Researcher: The design is a nanobody against HI_0341, an uncharacterized protein from Haemophilus influenzae.

Target: MSKSYNQRQRKKLHLAEFQELGFLVNFQFAEGTAIETVDETVDRFINEVIQPNGLAYEGSGYLHWEGLVCLEKIGKCDESHRETVKKWLETNGLQQIEVSELFDIWWEYPTKVE

Starting binder: DVQLVESGGGLVQPGGSLRLSCAASGRTSSIHVMGWFRQAPGKEREFIGAIRWNSGKTYYALSEYGRFTISRDNSKNTLYLQMNSLRPEDTAVYYCAANKGFGIAREENYDYWGQGTLVTVSS

A model of the two together, with the target as the first chain:
Amino acid sequence: MSKSYNQRQRKKLHLAEFQELGFLVNFQFAEGTAIETVDETVDRFINEVIQPNGLAYEGSGYLHWEGLVCLEKIGKCDESHRETVKKWLETNGLQQIEVSELFDIWWEYPTKVE
Amino acid sequence: DVQLVESGGGLVQPGGSLRLSCAASGRTSSIHVMGWFRQAPGKEREFIGAIRWNSGKTYYALSEYGRFTISRDNSKNTLYLQMNSLRPEDTAVYYCAANKGFGIAREENYDYWGQGTLVTVSS
Repeated sequence: MSKSYNQRQRKKLHLAEFQELGFLVNFQFAEGTAIETVDETVDRFINEVIQPNGLAYEGSGYLHWEGLVCLEKIGKCDESHRETVKKWLETNGLQQIEVSELFDIWWEYPTKVE
Repeated sequence: DVQLVESGGGLVQPGGSLRLSCAASGRTSSIHVMGWFRQAPGKEREFIGAIRWNSGKTYYALSEYGRFTISRDNSKNTLYLQMNSLRPEDTAVYYCAANKGFGIAREENYDYWGQGTLVTVSS
């Protein structure tokens, strides 16, 4: 098989057991929300759902947030991670919540987000 | 609106070390990933590695060899590439790149590029 890969090749190429899957998460705070409230809410997001589930979050914004959720270690997010994150955001009053499908963060990237 | 300036390139003997810097300026608050690429003479540009700017999580195309280390100093908006045990095949123009998105290896996802710094490894 000309395209068989051994474990070292799979690790180098981020394939199979070394694949990383993540998802995009966008959300908004209500107009007029104070920056202190934004900071506190994002800190709670990290401490209450991201870290306890072994996830990492890389995002930025002021009232409009765009970010990536992935595992803290090499690995694959799954549908339960997407659901858990979405539910937390809904329960905590965030608006315009968008949670993408899972994608390969190394080889595949959906349309660039602003 | 984001400018990247590489520095630290030069001539080095095999086995030597070199530290490249990339200073970012302008509207940098939306940059999520910064990375290093290189292009050797006659070859396609290749991905070396990247860092997620806020978390510091690093990604390497060459990580199993252990010779290159990516780091950053958020207070100076500066990305670093520490290269050790250099070999003649490391001779290339090294490019710093920044990505407003979150993808890692694909160069077409990087929005901003520096002009490059030449590293020559020769005895």

How does it sit?

Modeller: All structures and outcomes here are computed predictions, untested by experiment. Numbering is sequential along each chain, with no antibody scheme.

In the binder's CDR2 loop, Arg52, Asn54 and Ser55 gather around target Glu58, on a strand, while Lys57 forms a salt bridge with target Glu20. His32 of CDR1 hydrogen-bonds to target Ser60. Phe102 of CDR3 lies across the target's strands, and binder Phe47, Tyr59, Ile104 and Ala105 surround Trp106 in a target loop. This is our first reference, the best design so far, on which each trial builds.

Researcher: Does Ser55 to Lys make a better or a worse binder?

Modeller: Neither; it is predicted to stay comparable, so Ser55 remains. Serine hydrogen-bonds to target Glu58, whereas lysine only grazes target Tyr57. Binder Arg52 gains a salt bridge to Glu58, which may compensate.

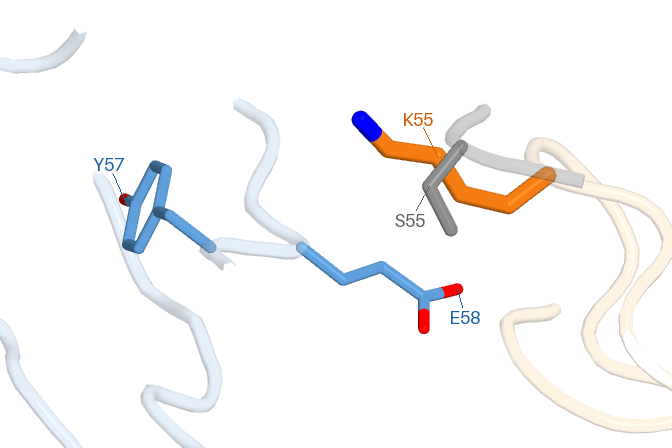
Ser55 to Lys near target Tyr57 and Glu58, with the old side chain gray, the new one orange and target residues blue. Throughout, dashed lines are the polar contacts of just the one model drawn; only those that persist from model to model count as bonds in the text.

Researcher: Is Gly103 to Leu a gain, a loss or neutral for binding?

Modeller: A large predicted gain, and the new reference. This CDR3 glycine only brushes target Ile105 and Tyr109. Leucine nestles against both, plus target Phe103, Trp107 and Glu108, probably filling a largely hydrophobic hollow. Binder Ala105 also gains a backbone hydrogen bond with target Trp106.

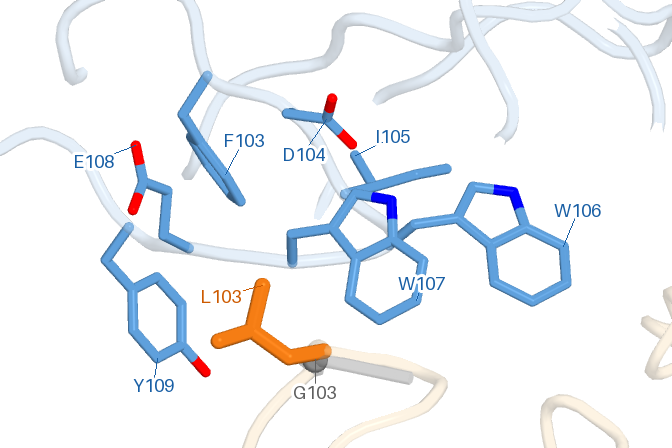
Gly103 to Leu beside target residues Phe103 through Tyr109.

Researcher: If we introduce Asn54 to Lys and Ala105 to Gly, should we expect improvement?

Modeller: Yes, a slight improvement is expected, and both enter the reference. Lys54 keeps its backbone hydrogen bond and packing with target Glu58, but lacks asparagine's side-chain bonds to target Glu58 and Gly59. Gly105 keeps the backbone bond to target Trp106 while giving up packing against it and Trp107. Neither replacement can be credited alone.

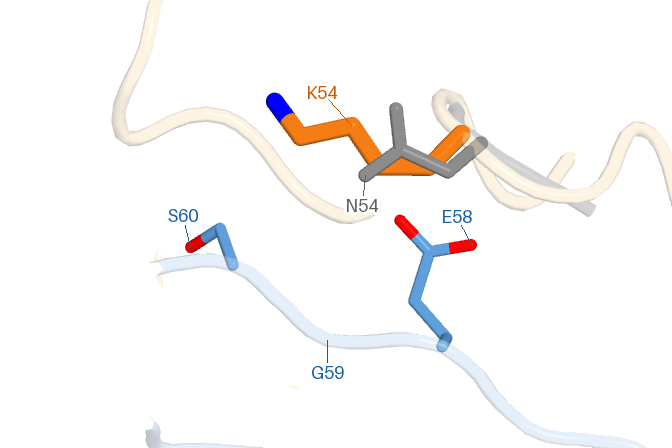
Asn54 to Lys beside target Glu58, Gly59 and Ser60.

Researcher: Is the binder better or worse with Ser29 to Phe and Gly105 to Ile?

Modeller: Far worse, by prediction. In the reference, Ser29 of CDR1 skims target Ser60 and Gly105 bonds to target Trp106. The variant cannot be placed reliably, so its contacts are unknown, and either replacement could be responsible.

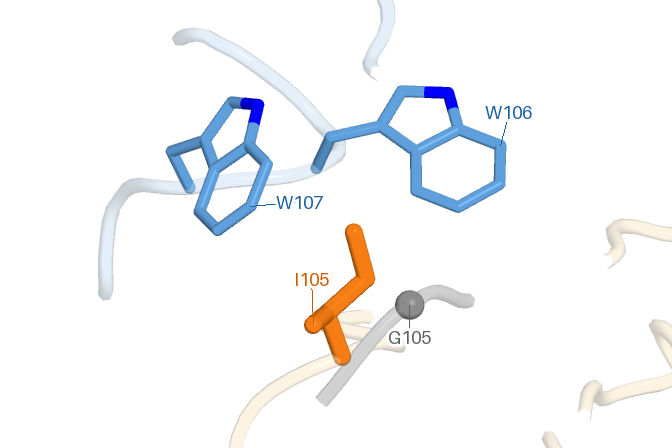
Gly105 to Ile beside target Trp106 and Trp107.

Researcher: How would you label Lys54 to Ser: gain, loss or neutral?

Modeller: A predicted loss. Serine adds a hydrogen bond to target Glu58 but loses lysine's packing there, and binder His32 and Ser55 each lose a bond to that glutamate. Lysine's length and positive charge may suit this acidic spot better.

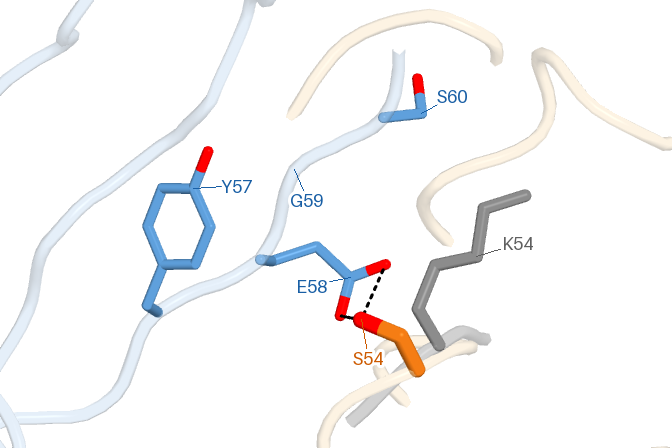
Lys54 to Ser beside target residues Tyr57 through Ser60.

Researcher: Should Ile104 to Tyr improve the binder?

Modeller: No, expect a steep decline. The binder's isoleucine rests against target Trp106 and pairs its backbone with target Ile105. Tyrosine yields no dependable pose; perhaps its larger ring cannot fit that arrangement.

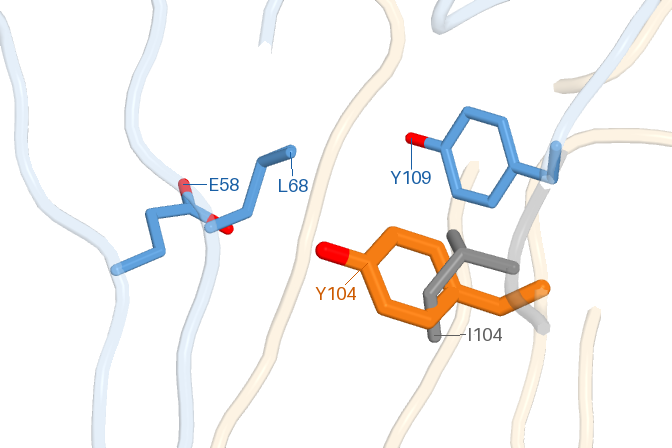
Ile104 to Tyr near target Glu58, Leu68 and Tyr109, with the old binder overlaid on the new pose.

Researcher: Does Leu103 to Gly leave us with a better or a worse binder?

Modeller: A much worse one is predicted. Leucine's packing along the target loop dwindles to glancing contact with target Ile105 and Tyr109. This reversal supports the idea that the hollow needs filling.

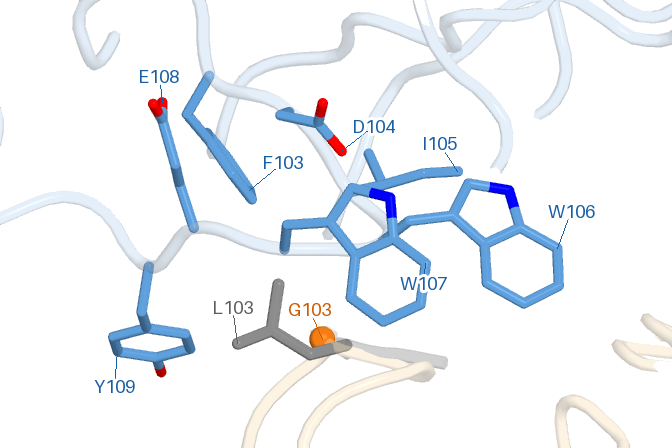
Leu103 to Gly beside target residues Phe103 through Tyr109.

Researcher: Gain, loss or neutral for Leu103 to Ile with Gly105 to Leu?

Modeller: A large computed loss. With no trustworthy pose, the fate of the loop packing and the bond to target Trp106 is unclear. Isoleucine branches closer to the backbone and leucine adds bulk where glycine had none, but their effects cannot be separated.

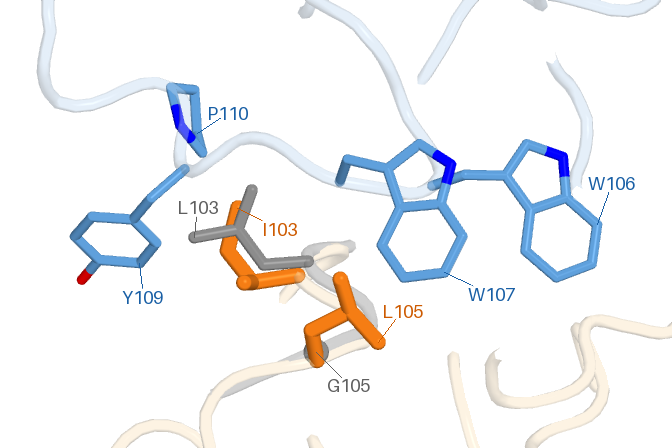
Leu103 to Ile and Gly105 to Leu near target Trp106, Trp107, Tyr109 and Pro110, with the old binder overlaid on the new pose.

Researcher: Would you expect improvement from Asn99 to Ser and Lys100 to Glu?

Modeller: No, expect no meaningful change, so the reference stands. Neither CDR3 position steadily touches the target, before or after. The salt bridge from binder Lys57 to target Glu20 disappears, suggesting it is dispensable here.

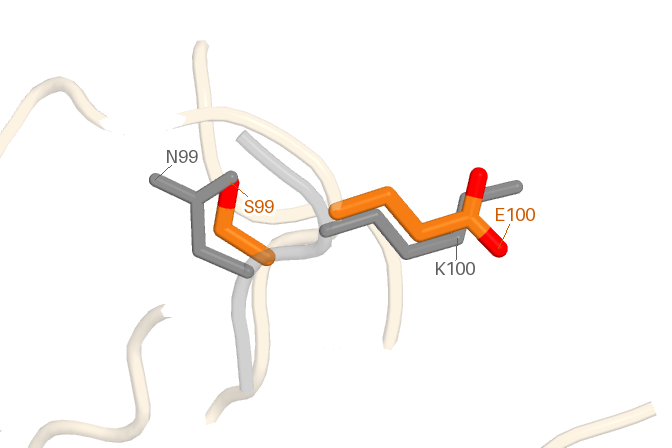
Asn99 to Ser and Lys100 to Glu, with no target residue near enough to draw.

Researcher: Is Leu103 to Ser better or worse?

Modeller: Far worse in the prediction. Serine makes only faint contact with target Ile105, Trp106, Glu108 and Tyr109. It is probably too small and polar to replace leucine's packing among those rings.

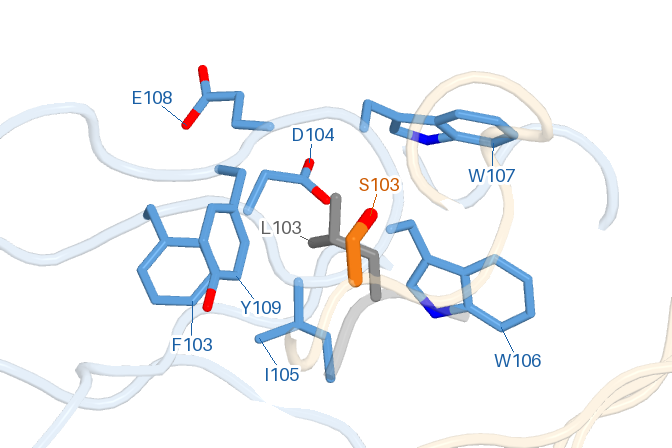
Leu103 to Ser beside target residues Phe103 through Tyr109.

Researcher: Would you call Gly105 to Pro a gain, a loss or neutral?

Modeller: A large predicted loss, with no reliable placement. Glycine hydrogen-bonds to target Trp106 backbone to backbone. Proline lacks an amide hydrogen and restricts backbone shape, either of which could disrupt that pairing.

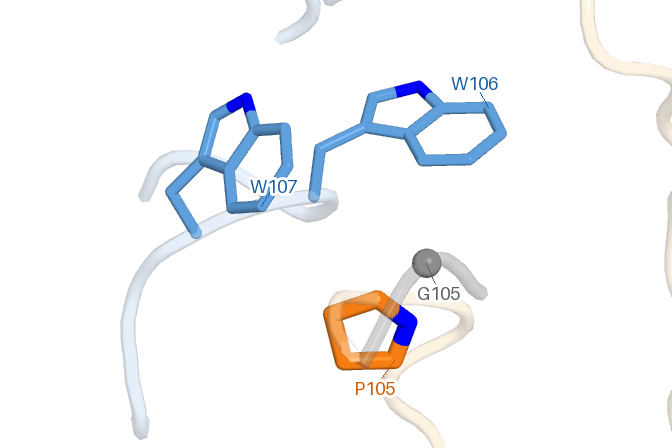
Gly105 to Pro beside target Trp106 and Trp107.

Researcher: If we introduce Gly105 to Arg, should binding improve?

Modeller: No, expect a sharp decline. Arginine bonds to the backbone of target Trp106 and lies against it and Trp107, but glycine's backbone-to-backbone bond is gone. Binder His32, Arg52 and Ser55 also lose contacts with target Glu58, so accommodating the long side chain may shift the binder.

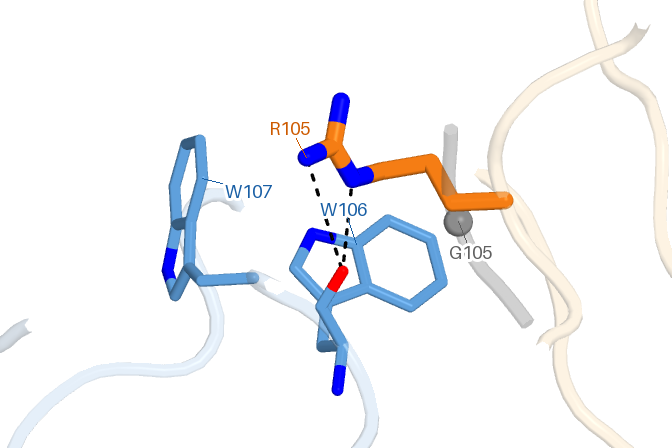
Gly105 to Arg beside target Trp106 and Trp107.

Researcher: Do Phe102 to Gln and Ile104 to Phe make a better or a worse binder?

Modeller: A far worse one, as modelled. Binder Phe102 normally covers target Leu24, Glu58, Gly67 and Leu68, while binder Ile104 leans on target Trp106. The variant's pose is uncertain, and this pair alone cannot assign blame.

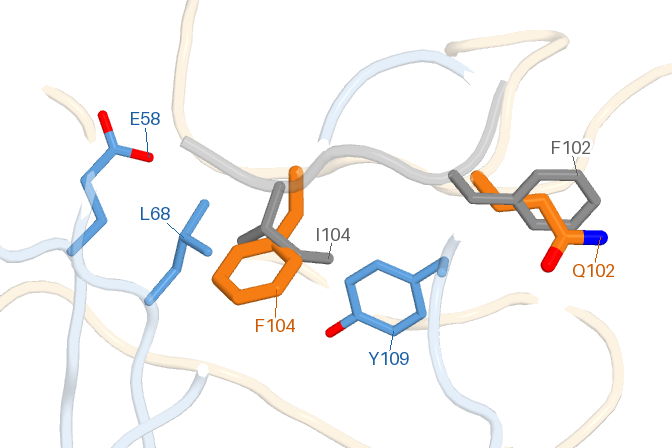
Phe102 to Gln and Ile104 to Phe near target Glu58, Leu68 and Tyr109, with the old binder overlaid on the new pose.

Researcher: And Phe102 to Gln by itself: gain, loss or neutral?

Modeller: A large predicted loss, again without a dependable pose, so this replacement suffices to do the damage. Flexible, polar glutamine probably cannot cover the target's two leucines and Gly67 as a flat ring does.

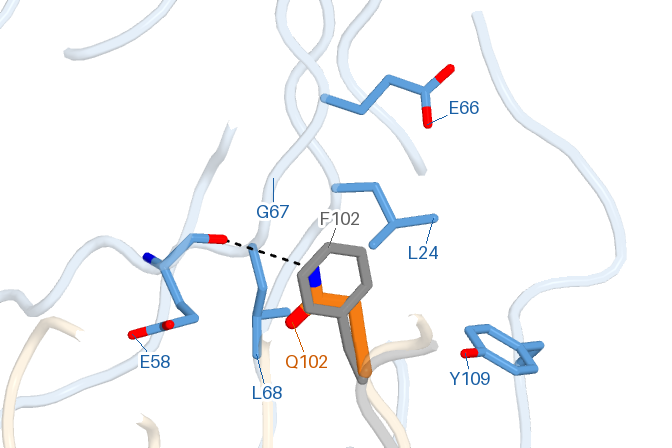
Phe102 to Gln among target Leu24, Glu58, Glu66, Gly67, Leu68 and Tyr109.

Researcher: Should we expect Arg52 to Leu to help?

Modeller: No, expect about the same binding, and Arg52 stays. Both side chains rest against target Glu58, although binder Ser55 loses a hydrogen bond there. A positive charge seems unnecessary at position 52.

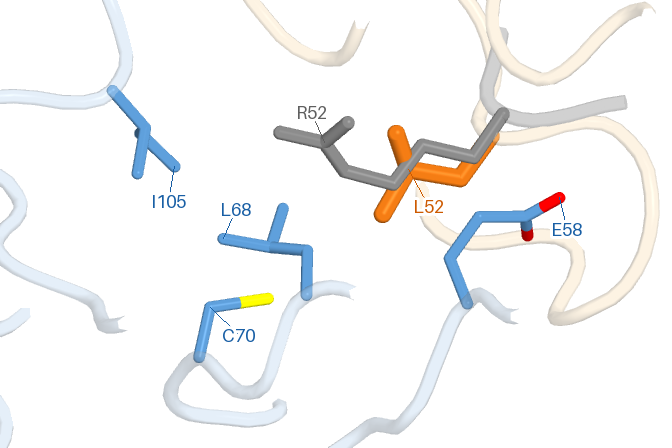
Arg52 to Leu near target Glu58, Leu68, Cys70 and Ile105.

Researcher: Does Leu103 to Thr make the binder better or worse?

Modeller: Much worse, by prediction. Threonine touches target Glu108 and hydrogen-bonds to its backbone, but loses leucine's packing with target Phe103, Ile105, Trp107 and Tyr109. The polar bond apparently cannot repay that lost burial.

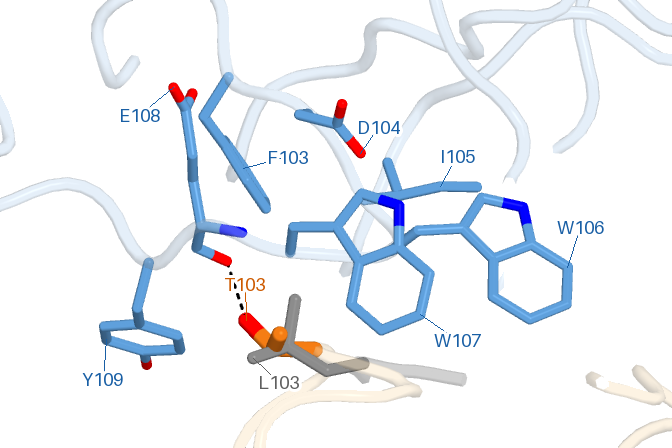
Leu103 to Thr beside target residues Phe103 through Tyr109.

Researcher: Is Trp53 to Ala a gain, a loss or neutral?

Modeller: A slight predicted gain, which makes it the reference. Either residue at this CDR2 position only grazes target Glu58, so the contacts do not explain the difference.

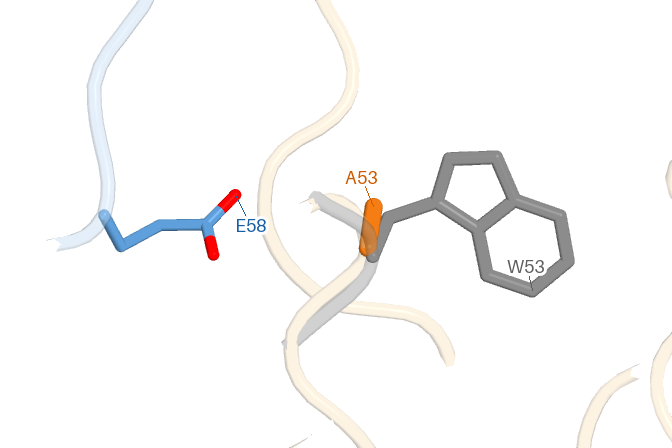
Trp53 to Ala near target Glu58.

Researcher: Which design is best overall?

Modeller: The one carrying Trp53 to Ala, Asn54 to Lys, Gly103 to Leu and Ala105 to Gly. It is predicted to bind far better than the start, with a confidently modelled interface.

Final binder: DVQLVESGGGLVQPGGSLRLSCAASGRTSSIHVMGWFRQAPGKEREFIGAIRAKSGKTYYALSEYGRFTISRDNSKNTLYLQMNSLRPEDTAVYYCAANKGFLIGREENYDYWGQGTLVTVSS

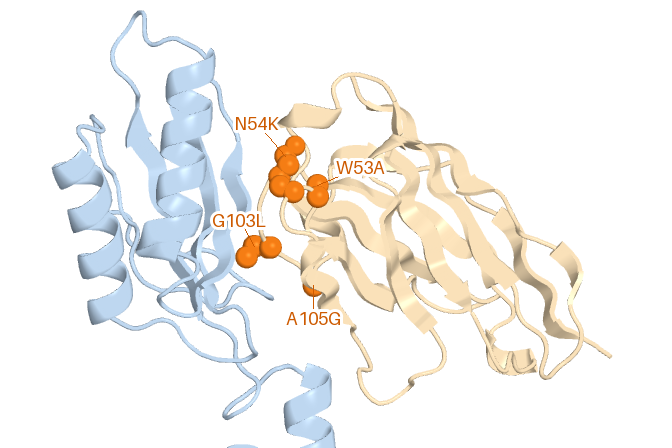
The final complex, with the target pale blue, the binder pale orange and side chains that differ from the start as orange spheres.

Researcher: What does this target want from a binder?

Modeller: The predictions favor a hydrophobic CDR3 stretch: Phe102 spread over the target's strands, Leu103 tucked into its aromatic-rich loop, and Ile104 against target Trp106. They favor a small residue, glycine or alanine, at binder position 105, where the backbone pairs with the target's. Around target Glu58, they prefer lysine to serine at binder position 54, while positions 52, 53 and 55 tolerate the replacements tried. They argue against glutamine at binder position 102, small or polar residues at 103, tyrosine at 104, and proline or arginine at 105, probably along with other bulky side chains there.